# Side-chain replacements in a minibinder for a GNAT acetyltransferase

This site posed a problem of mixed chemistry: exposed aromatic rings lay among charged side chains and backbone groups available for hydrogen bonding. A binder had to cover the rings without stranding polar groups away from water. The target was a GNAT-family acetyltransferase from Anaerofustis stercorihominis, and the binder was a 76-residue miniprotein. All structures and binding outcomes here were computed, not measured.

Target sequence: MEIVKADINDFEIVKNITHDTIREVYPRYYSKGAVDFFLSHHSVNNIKEDLHNNRVYLIKENDEYIATVTINDNAINRFFVLPHFQGMGYGSRILDIIEKKILDKFETVSIDASFPAVSLYLKREYKYTSYHKLKTDNGDYLCYSEMELERS

Starting binder: MEEIEITLTGDNAALAVLFNGSIPEPFKAEVKTKDGVEEKTFTAKELAAYVFDGGYVVLYIEQEEKSATYVLRKRQ

In silico complex, binder last:
């Protein structure tokens, strides 16, 4: 497993990992309106902006890109593992590296967790800091948790 | 549109349980439908199956200090 910095030439790979994972996983947990809002939140423009600012990483395993993570200061944003590679320990191994990198410079690691991801962060001793319920234009709610890991 | 509510009580009852949280199992929950309130006992796996295999999605969660209520809607 290799973690590499992504650049703008990797845009399609980052977008596909992000959108394919949301489309396959999120409908089990969220209404259609909320899924559509998550997709629009991870827009082409937002992904390109993070790539231009050198915030984006790709995870490579056996010549395949299997995951992406975006890091902005102490925040882990847009962290997705392709569904086929979920449940195999990759998420935890990636977080082991990323958490050390952040905690070398910051007192905490911050994350916005969608419902499918909450259990992973709880097992890693992240604590809830807040919960968000946002009403979308079609009347559905977008819901997520802010969570934080402190340097021990 | 058909909505049901599932309420958990206790410290840190809230957001983790439906998604394999750290709350001791089995646990009790109140399931409120249009027909009334029923108390059920779940493991985390049983609650997830009841909700997601039952065809529901989480619309939102109402968080209180010592309880959380999952508001659920049938998947479209």
């Amino acid at each position: 497993m290799e973690i590499v910095k992504a650049d703008i030439n990797d845009f399609e790979i980052v977008k596909n990992i992000t959108h394919d994972t949301i489309r396959e996983v999120y409908p089990r947990y969220y209404s259609k309106g909320a899924v559509d809002f998550f997709l629009s939140h991870h827009s082409v423009n937002n992904i390109k902006e993070d790539l231009h600012n050198n915030r984006v990483y790709l995870i490579k395993e056996n010549d395949e890109y299997i995951a992406t993570v975006t890091i902005n200061d102490n925040a882990i944003n847009r962290f997705f593992v392709l569904p086929h590679f979920q449940g195999m320990g990759y998420g935890s191994r990636i977080l082991d590296i990323i958490e050390k990198k952040i905690l070398d410079k910051f007192e905490t690691v911050s994350i916005d967790a969608s419902f499918p991801a909450v259990s992973l962060y709880l097992k890693r001793e992240y604590k809830y800091t807040s919960y968000h319920k946002l009403k979308t234009d079609n009347g559905d709610y977008l819901c997520y948790s802010e969570m934080e890991l402190e340097r021990s | 549109m058909e909505e049901i509510e599932i309420t958990l009580t206790g410290d840190n009852a809230a957001l983790a349980v439906l998604f394999n949280g750290s709350i001791p199992e089995p646990f009790k929950a109140e399931v409120k439908t249009k027909d009334g309130v029923e108390e059920k006992t779940f493991t985390a796996k049983e609650l997830a199956a009841y909700v997601f295999d039952g065809g529901y999605v989480v619309l939102y969660i109402e968080q209180e200090e010592k309880s959380a209520t999952y508001v659920l809607r049938k998947r479209q």

In the starting model, the binder's first helix (L15, A16, F19) lay against target Y29, F115, L122, Y128 and Y131. Its fourth strand ran across the site, with backbone hydrogen bonds from V58 to target Y29 and from I61 to target Y131. Binder D53, E62 and R73 formed salt bridges with target R28, K133 and D140, respectively. Each trial was compared with the working design, meaning the best sequence up to that point.

## Trial 1: Y56→L and R75→Y

The predicted effect of Y56→L with R75→Y on binding was negative. Binder Y56, on the fourth strand, had only grazed target R28, while R75, in the terminal loop, had hydrogen-bonded to that residue's backbone. The variant could not be placed reliably on the target. Losing arginine's long, flexible donor may have mattered, but either replacement could have been responsible, and both were dropped.

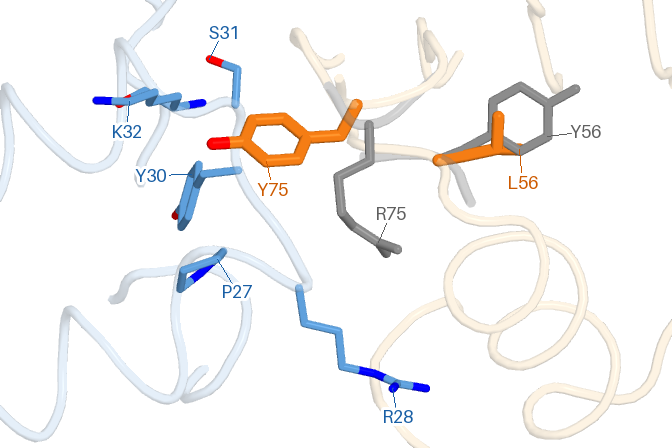
Y56→L and R75→Y are overlaid on the earlier pose near target R28, Y30 and S31, with old side chains gray, new ones orange and target residues blue. The close-ups each come from a single predicted structure, whose polar contacts are dashed; a bond that most other predictions lack is treated as absent in the text.

## Trial 2: F52→M and V57→Y

Predicted affinity for F52→M with V57→Y was severely compromised. Binder F52, on the second helix, had rested against target R28 and Y29, and V57, on the fourth strand, against Y29, Y30 and S31. No dependable binding arrangement emerged for the variant. Methionine removed a flat ring and tyrosine added bulk nearby, so either could have spoiled the fit around target Y29. Neither was kept.

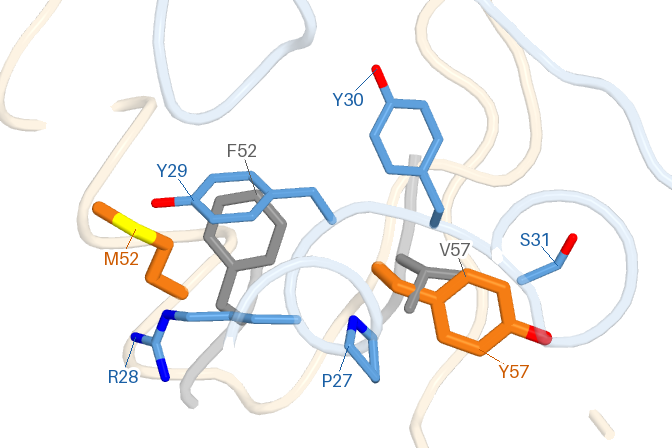
F52→M and V57→Y are shown beside target R28, Y29, Y30 and S31.

## Trial 3: F19→Y and Y56→E

With F19→Y and Y56→E, modelled binding deteriorated sharply versus the working design. Binder F19 had reached from the first helix to the rings of target Y29 and F115, whereas Y56 had only brushed target R28. The variant's position on the target was uncertain. The pair put a hydroxyl into an aromatic contact and a charge onto the fourth strand, and this trial could not separate their effects. Both were discarded.

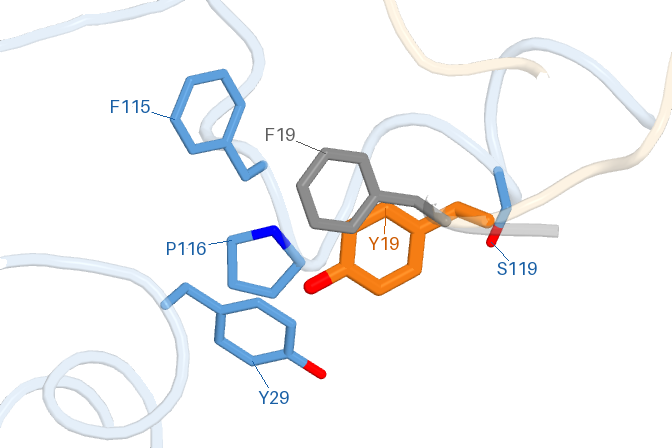
F19→Y is overlaid on the earlier pose among target Y29, F115, P116 and S119.

## Trial 4: N20→Q

Within the binder, N20→Q did not appreciably alter predicted affinity. N20, in the loop after the first helix, had made glancing contact with target S119 and K123, and glutamine only skimmed S119. Lengthening the neutral amide apparently offered nothing new, so asparagine stayed.

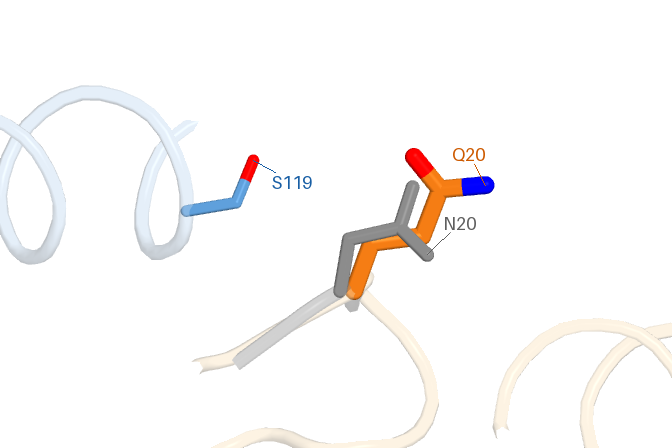
N20→Q is shown next to target S119.

## Trial 5: R73→F

In a word, the prediction for R73→F was worse. Binder R73, on the fifth strand, had formed a salt bridge with target D140, and the phenylalanine variant had no trustworthy placement. A nonpolar ring cannot pair with a carboxylate, which plausibly explained the decline. Arginine was retained.

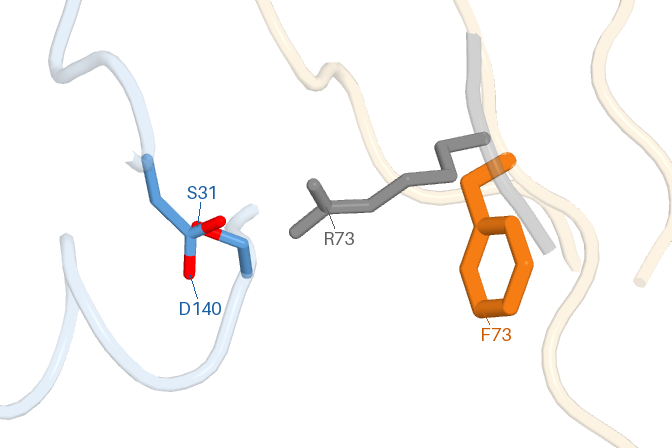
R73→F is shown near target S31 and D140.

## Trial 6: N20→D

With N20→D in place, predicted binding was much stronger than for the working design. Where asparagine had lightly touched target S119 and K123, aspartate settled against L122, and binder A16 gained a packing contact with target Y128. This suggested that the first helix had seated more closely.

Aspartate is about the size of asparagine, and the longer neutral glutamine had changed little, so charge may have been the useful difference. Target K123 was nearby, although no salt bridge to it appeared in this model. N20→D entered the working design.

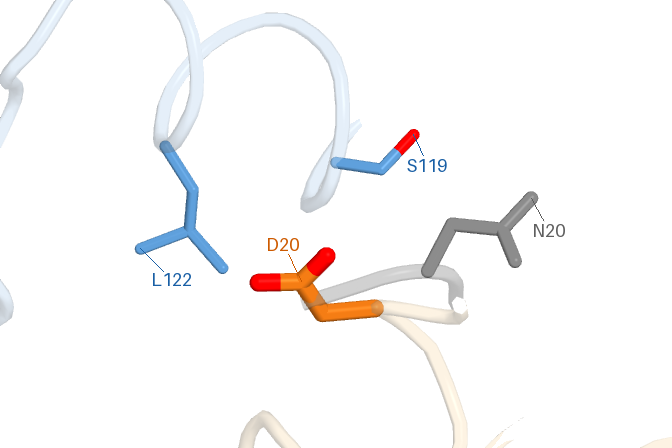
N20→D is shown with target S119 and L122.

## Trial 7: V57→K

The computed effect of V57→K on binding was strongly negative. Binder V57 had fitted against target Y29, Y30 and S31, and the lysine variant yielded no convincing complex. Valine is compact and well suited to strands, whereas lysine is long and costly to remove from water. Together with the earlier variant containing V57→Y, this suggested limited room for larger side chains. Valine remained.

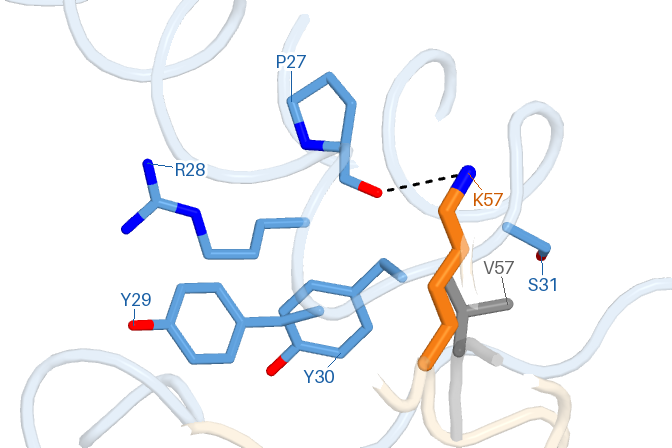
V57→K is shown against the target stretch from P27 to S31.

## Trial 8: F19→Y

For F19→Y alone, expected affinity was badly compromised. In the working design, binder F19 had nestled among target Y29, F115 and V118; with tyrosine, the binder could not be positioned with any certainty. The only addition was a hydroxyl, which probably lacked room or a hydrogen-bonding partner in these largely nonpolar surroundings. This replacement was therefore enough to account for the decline in trial 3, though Y56→E remained untested alone. Phenylalanine stayed.

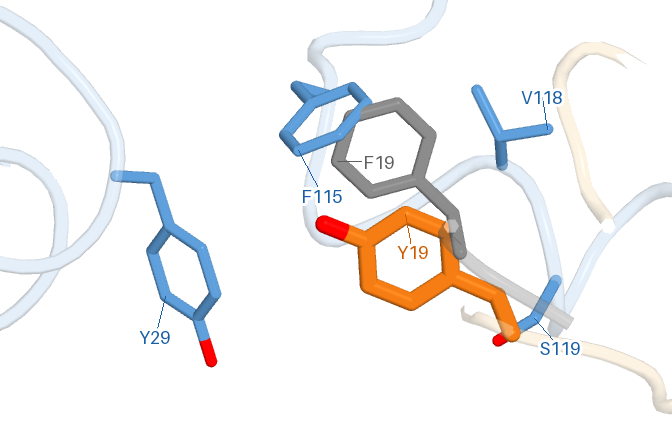
F19→Y is shown among target Y29, F115, V118 and S119.

## Trial 9: V58→I

With V58→I, modelled binding improved over the working design. Both residues, on the binder's fourth strand, made a backbone-to-backbone hydrogen bond with target Y29 and leaned against target F115. Isoleucine kept valine's strand-friendly branching and added a carbon, which may have filled the space beside F115 more completely. The gain came despite binder R75 losing its hydrogen bond to the backbone of target R28. V58→I was carried forward.

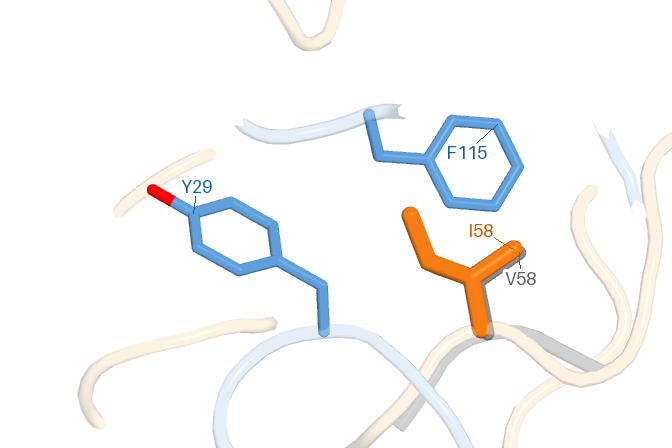
V58→I is shown with target Y29 and F115.

## Trial 10: F52→Y

The binder's F52→Y replacement greatly decreased its predicted affinity. Tyrosine lay against target Y29 just as phenylalanine had, and binder R75 even recovered its hydrogen bond to the backbone of target R28. These contacts did not explain the loss. An unfavorably buried hydroxyl was one possibility, and phenylalanine was retained.

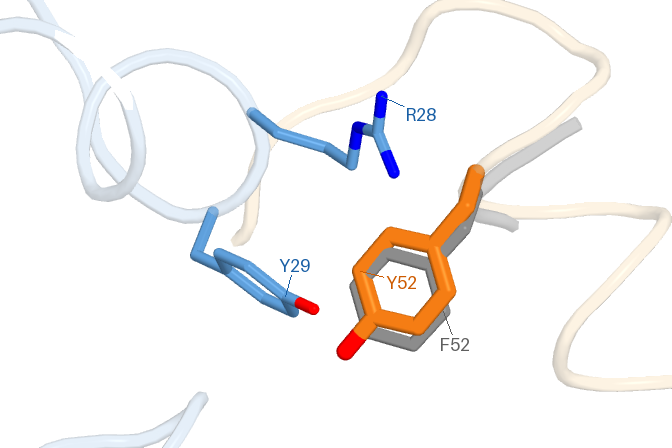
F52→Y is shown beside target R28 and Y29.

## Trial 11: P24→T and D53→N

Taken together, P24→T and D53→N came out neutral in the prediction. Binder position 24, in a loop, had no lasting contact with the target as either residue. On the second helix, D53 had formed a salt bridge with target R28, which uncharged asparagine gave up without a substitute. The bridge may have contributed little, as is common for exposed ion pairs, or the two replacements may have offset each other. The pair was not adopted.

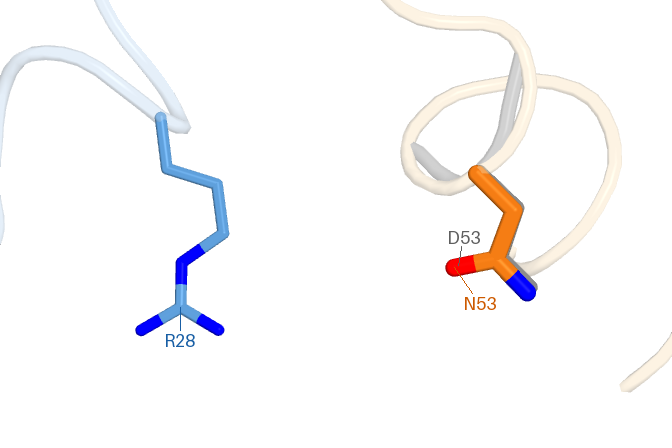
D53→N is shown near target R28.

## Trial 12: D53→N and A68→V

With D53→N and A68→V in place, binding was predicted to be stronger than for the working design. The salt bridge from binder position 53 to target R28 again disappeared, and position 68, on the fifth strand, stayed clear of the target before and after. The contacts thus gave no reason for the gain. Valine favors strands more than alanine does and might have steadied the binder's sheet, but neither replacement was tested alone. Both joined the working design.

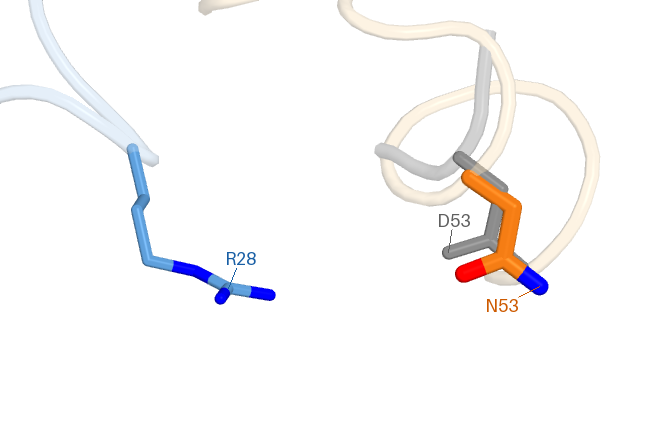
D53→N is shown with target R28.

## Trial 13: E25→L

The predicted effect of E25→L on binding was neutral. Neither glutamate nor leucine at this binder loop position engaged the target consistently, which probably explained why exchanging a charge for a hydrophobic group mattered so little. Glutamate was kept.

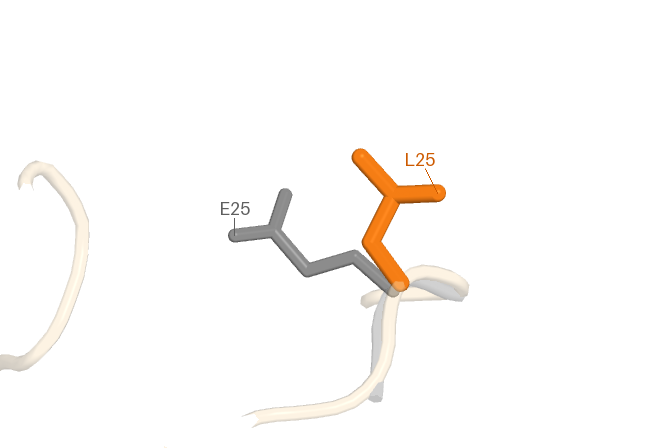
E25→L is shown with no target residue close enough to draw.

## Trial 14: V57→Y and I61→F

Computed affinity for V57→Y with I61→F was heavily compromised. Binder V57 had contacted target Y29 and Y30, whereas tyrosine shifted to Y30 and S31. Farther along the strand, F61 preserved the contacts of I61 with target F115 and Y131, including the backbone hydrogen bond.

The first helix also rearranged its contacts. Binder L15 lost target Y131, A16 lost Y128, and F19 lost a backbone hydrogen bond to S119. In exchange, F19 reached target Y29, while binder D20 met S119 and formed a salt bridge with K123. The larger rings may have pushed the binder out of its seat, though neither could be blamed individually. Both were rejected.

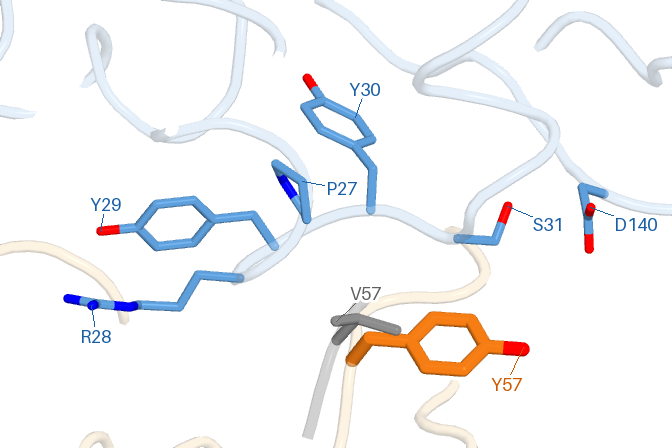
V57→Y is shown near target Y29, Y30, S31 and D140.

## Trial 15: F27→Y

With F27→Y, modelled binding held steady versus the working design. This position, on the binder's second strand, made no persistent target contact with either ring. Unlike at binder positions 19 and 52, an added hydroxyl seemed harmless here, presumably because it lay outside the interface. It was not carried forward.

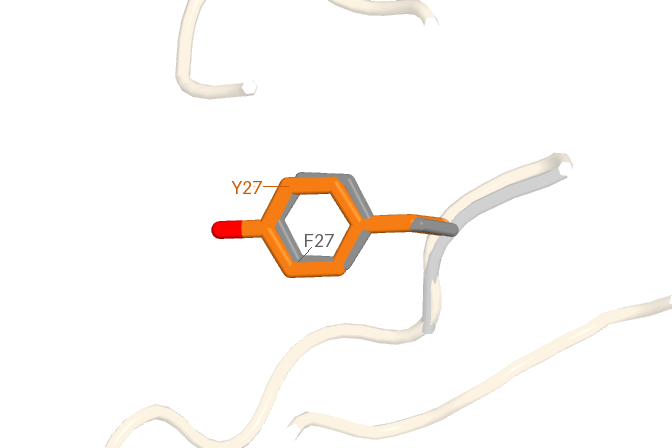
F27→Y is shown without any target residue in drawing range.

## Trial 16: A49→S

The binder's A49→S replacement left predicted affinity essentially unaltered. Although it shared the second helix with F52, position 49 had no regular contact with the target as alanine or serine. The small polar addition appeared to be tolerated, and alanine stayed.

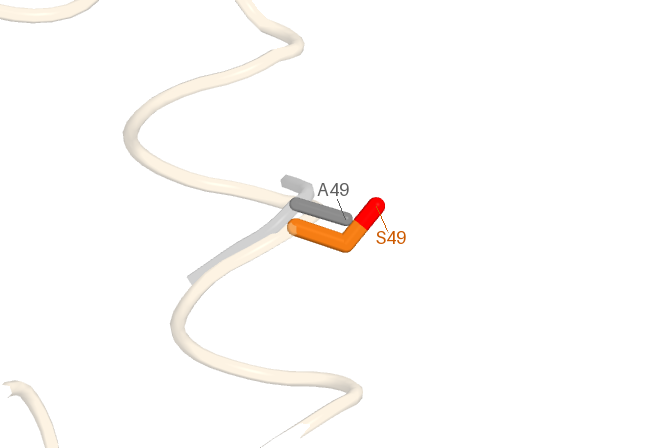
A49→S is shown with no target residue near enough to appear.

## Trial 17: L59→P

The forecast for L59→P was far worse. Binder L59 had only brushed target S31, Y141 and C143, yet the proline variant could not be placed reliably. Proline lacks a backbone NH and restricts the chain's geometry, so it probably distorted the fourth strand between I58 and I61, whose backbones bonded to the target. Leucine was retained.

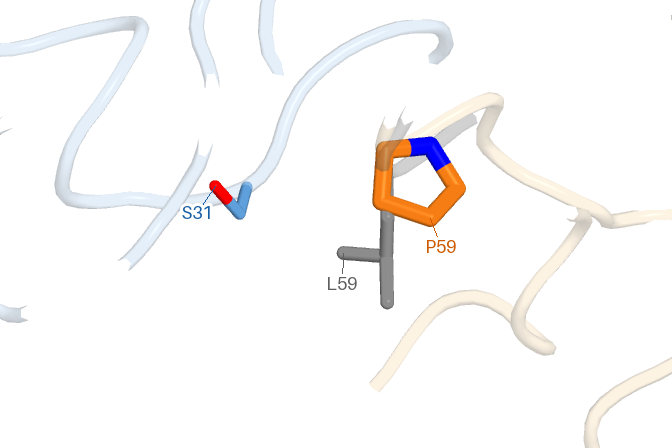
L59→P is shown near target S31.

## Trial 18: V37→T

With V37→T in place, expected binding was about the same as for the working design. Neither residue, on the binder's third strand, maintained contact with the target. Threonine also preserves valine's branched shape, so the strand was probably undisturbed. Valine was left in place.

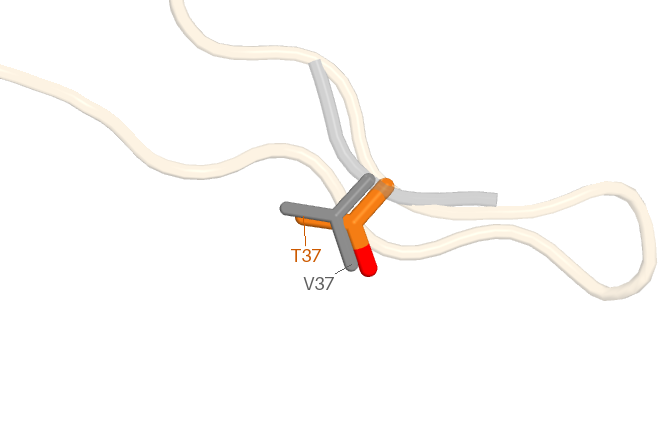
V37→T is shown with no target residue close by.

## The resulting design and the target's preferences

The best design carried N20→D, D53→N, V58→I and A68→V. Its predicted binding was far better than that of the starting binder, and its interface was modelled with confidence.

Final binder: MEEIEITLTGDNAALAVLFDGSIPEPFKAEVKTKDGVEEKTFTAKELAAYVFNGGYVILYIEQEEKSVTYVLRKRQ

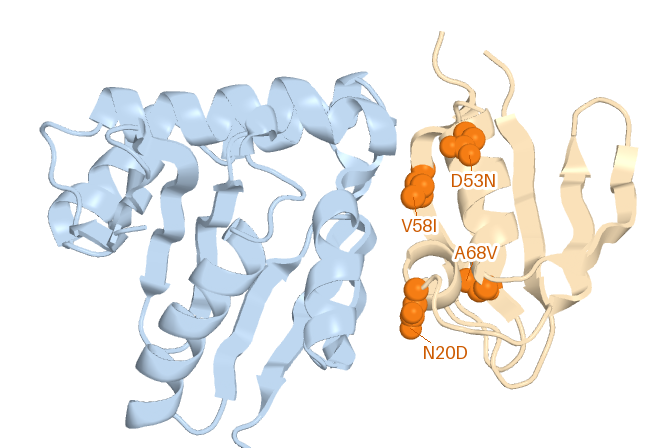
The final complex is shown with the target pale blue, the binder pale orange and the side chains that differ from the start as orange spheres.

The predictions favored a closely fitted nonpolar interface built around an intact fourth strand. On that binder strand, compact V57 covered target Y29 and Y30, while I58 and I61 lay against target F115 and made backbone hydrogen bonds to Y29 and Y131, respectively. Isoleucine was preferred to valine at position 58. Binder Y60 rested on target K133 and Y141. From the first helix, L15 and A16 covered target Y128, with L15 also reaching Y131. Phenylalanine was favored over tyrosine at binder position 19, against target F115 and V118, and at position 52, against target Y29.

Among polar binder residues, the models preferred aspartate to either amide at position 20 and arginine to phenylalanine at position 73, although neither featured among the final model's main contacts. Binder E62 still paired with target K133 and R75 bonded to the backbone of target R28, while the salt bridge from position 53 appeared dispensable.

The predictions argued against hydroxyls on the binder's two interface phenylalanines, proline within the contacting strand, and lysine or probably other large side chains at position 57. Single replacements away from the interface made little predicted difference.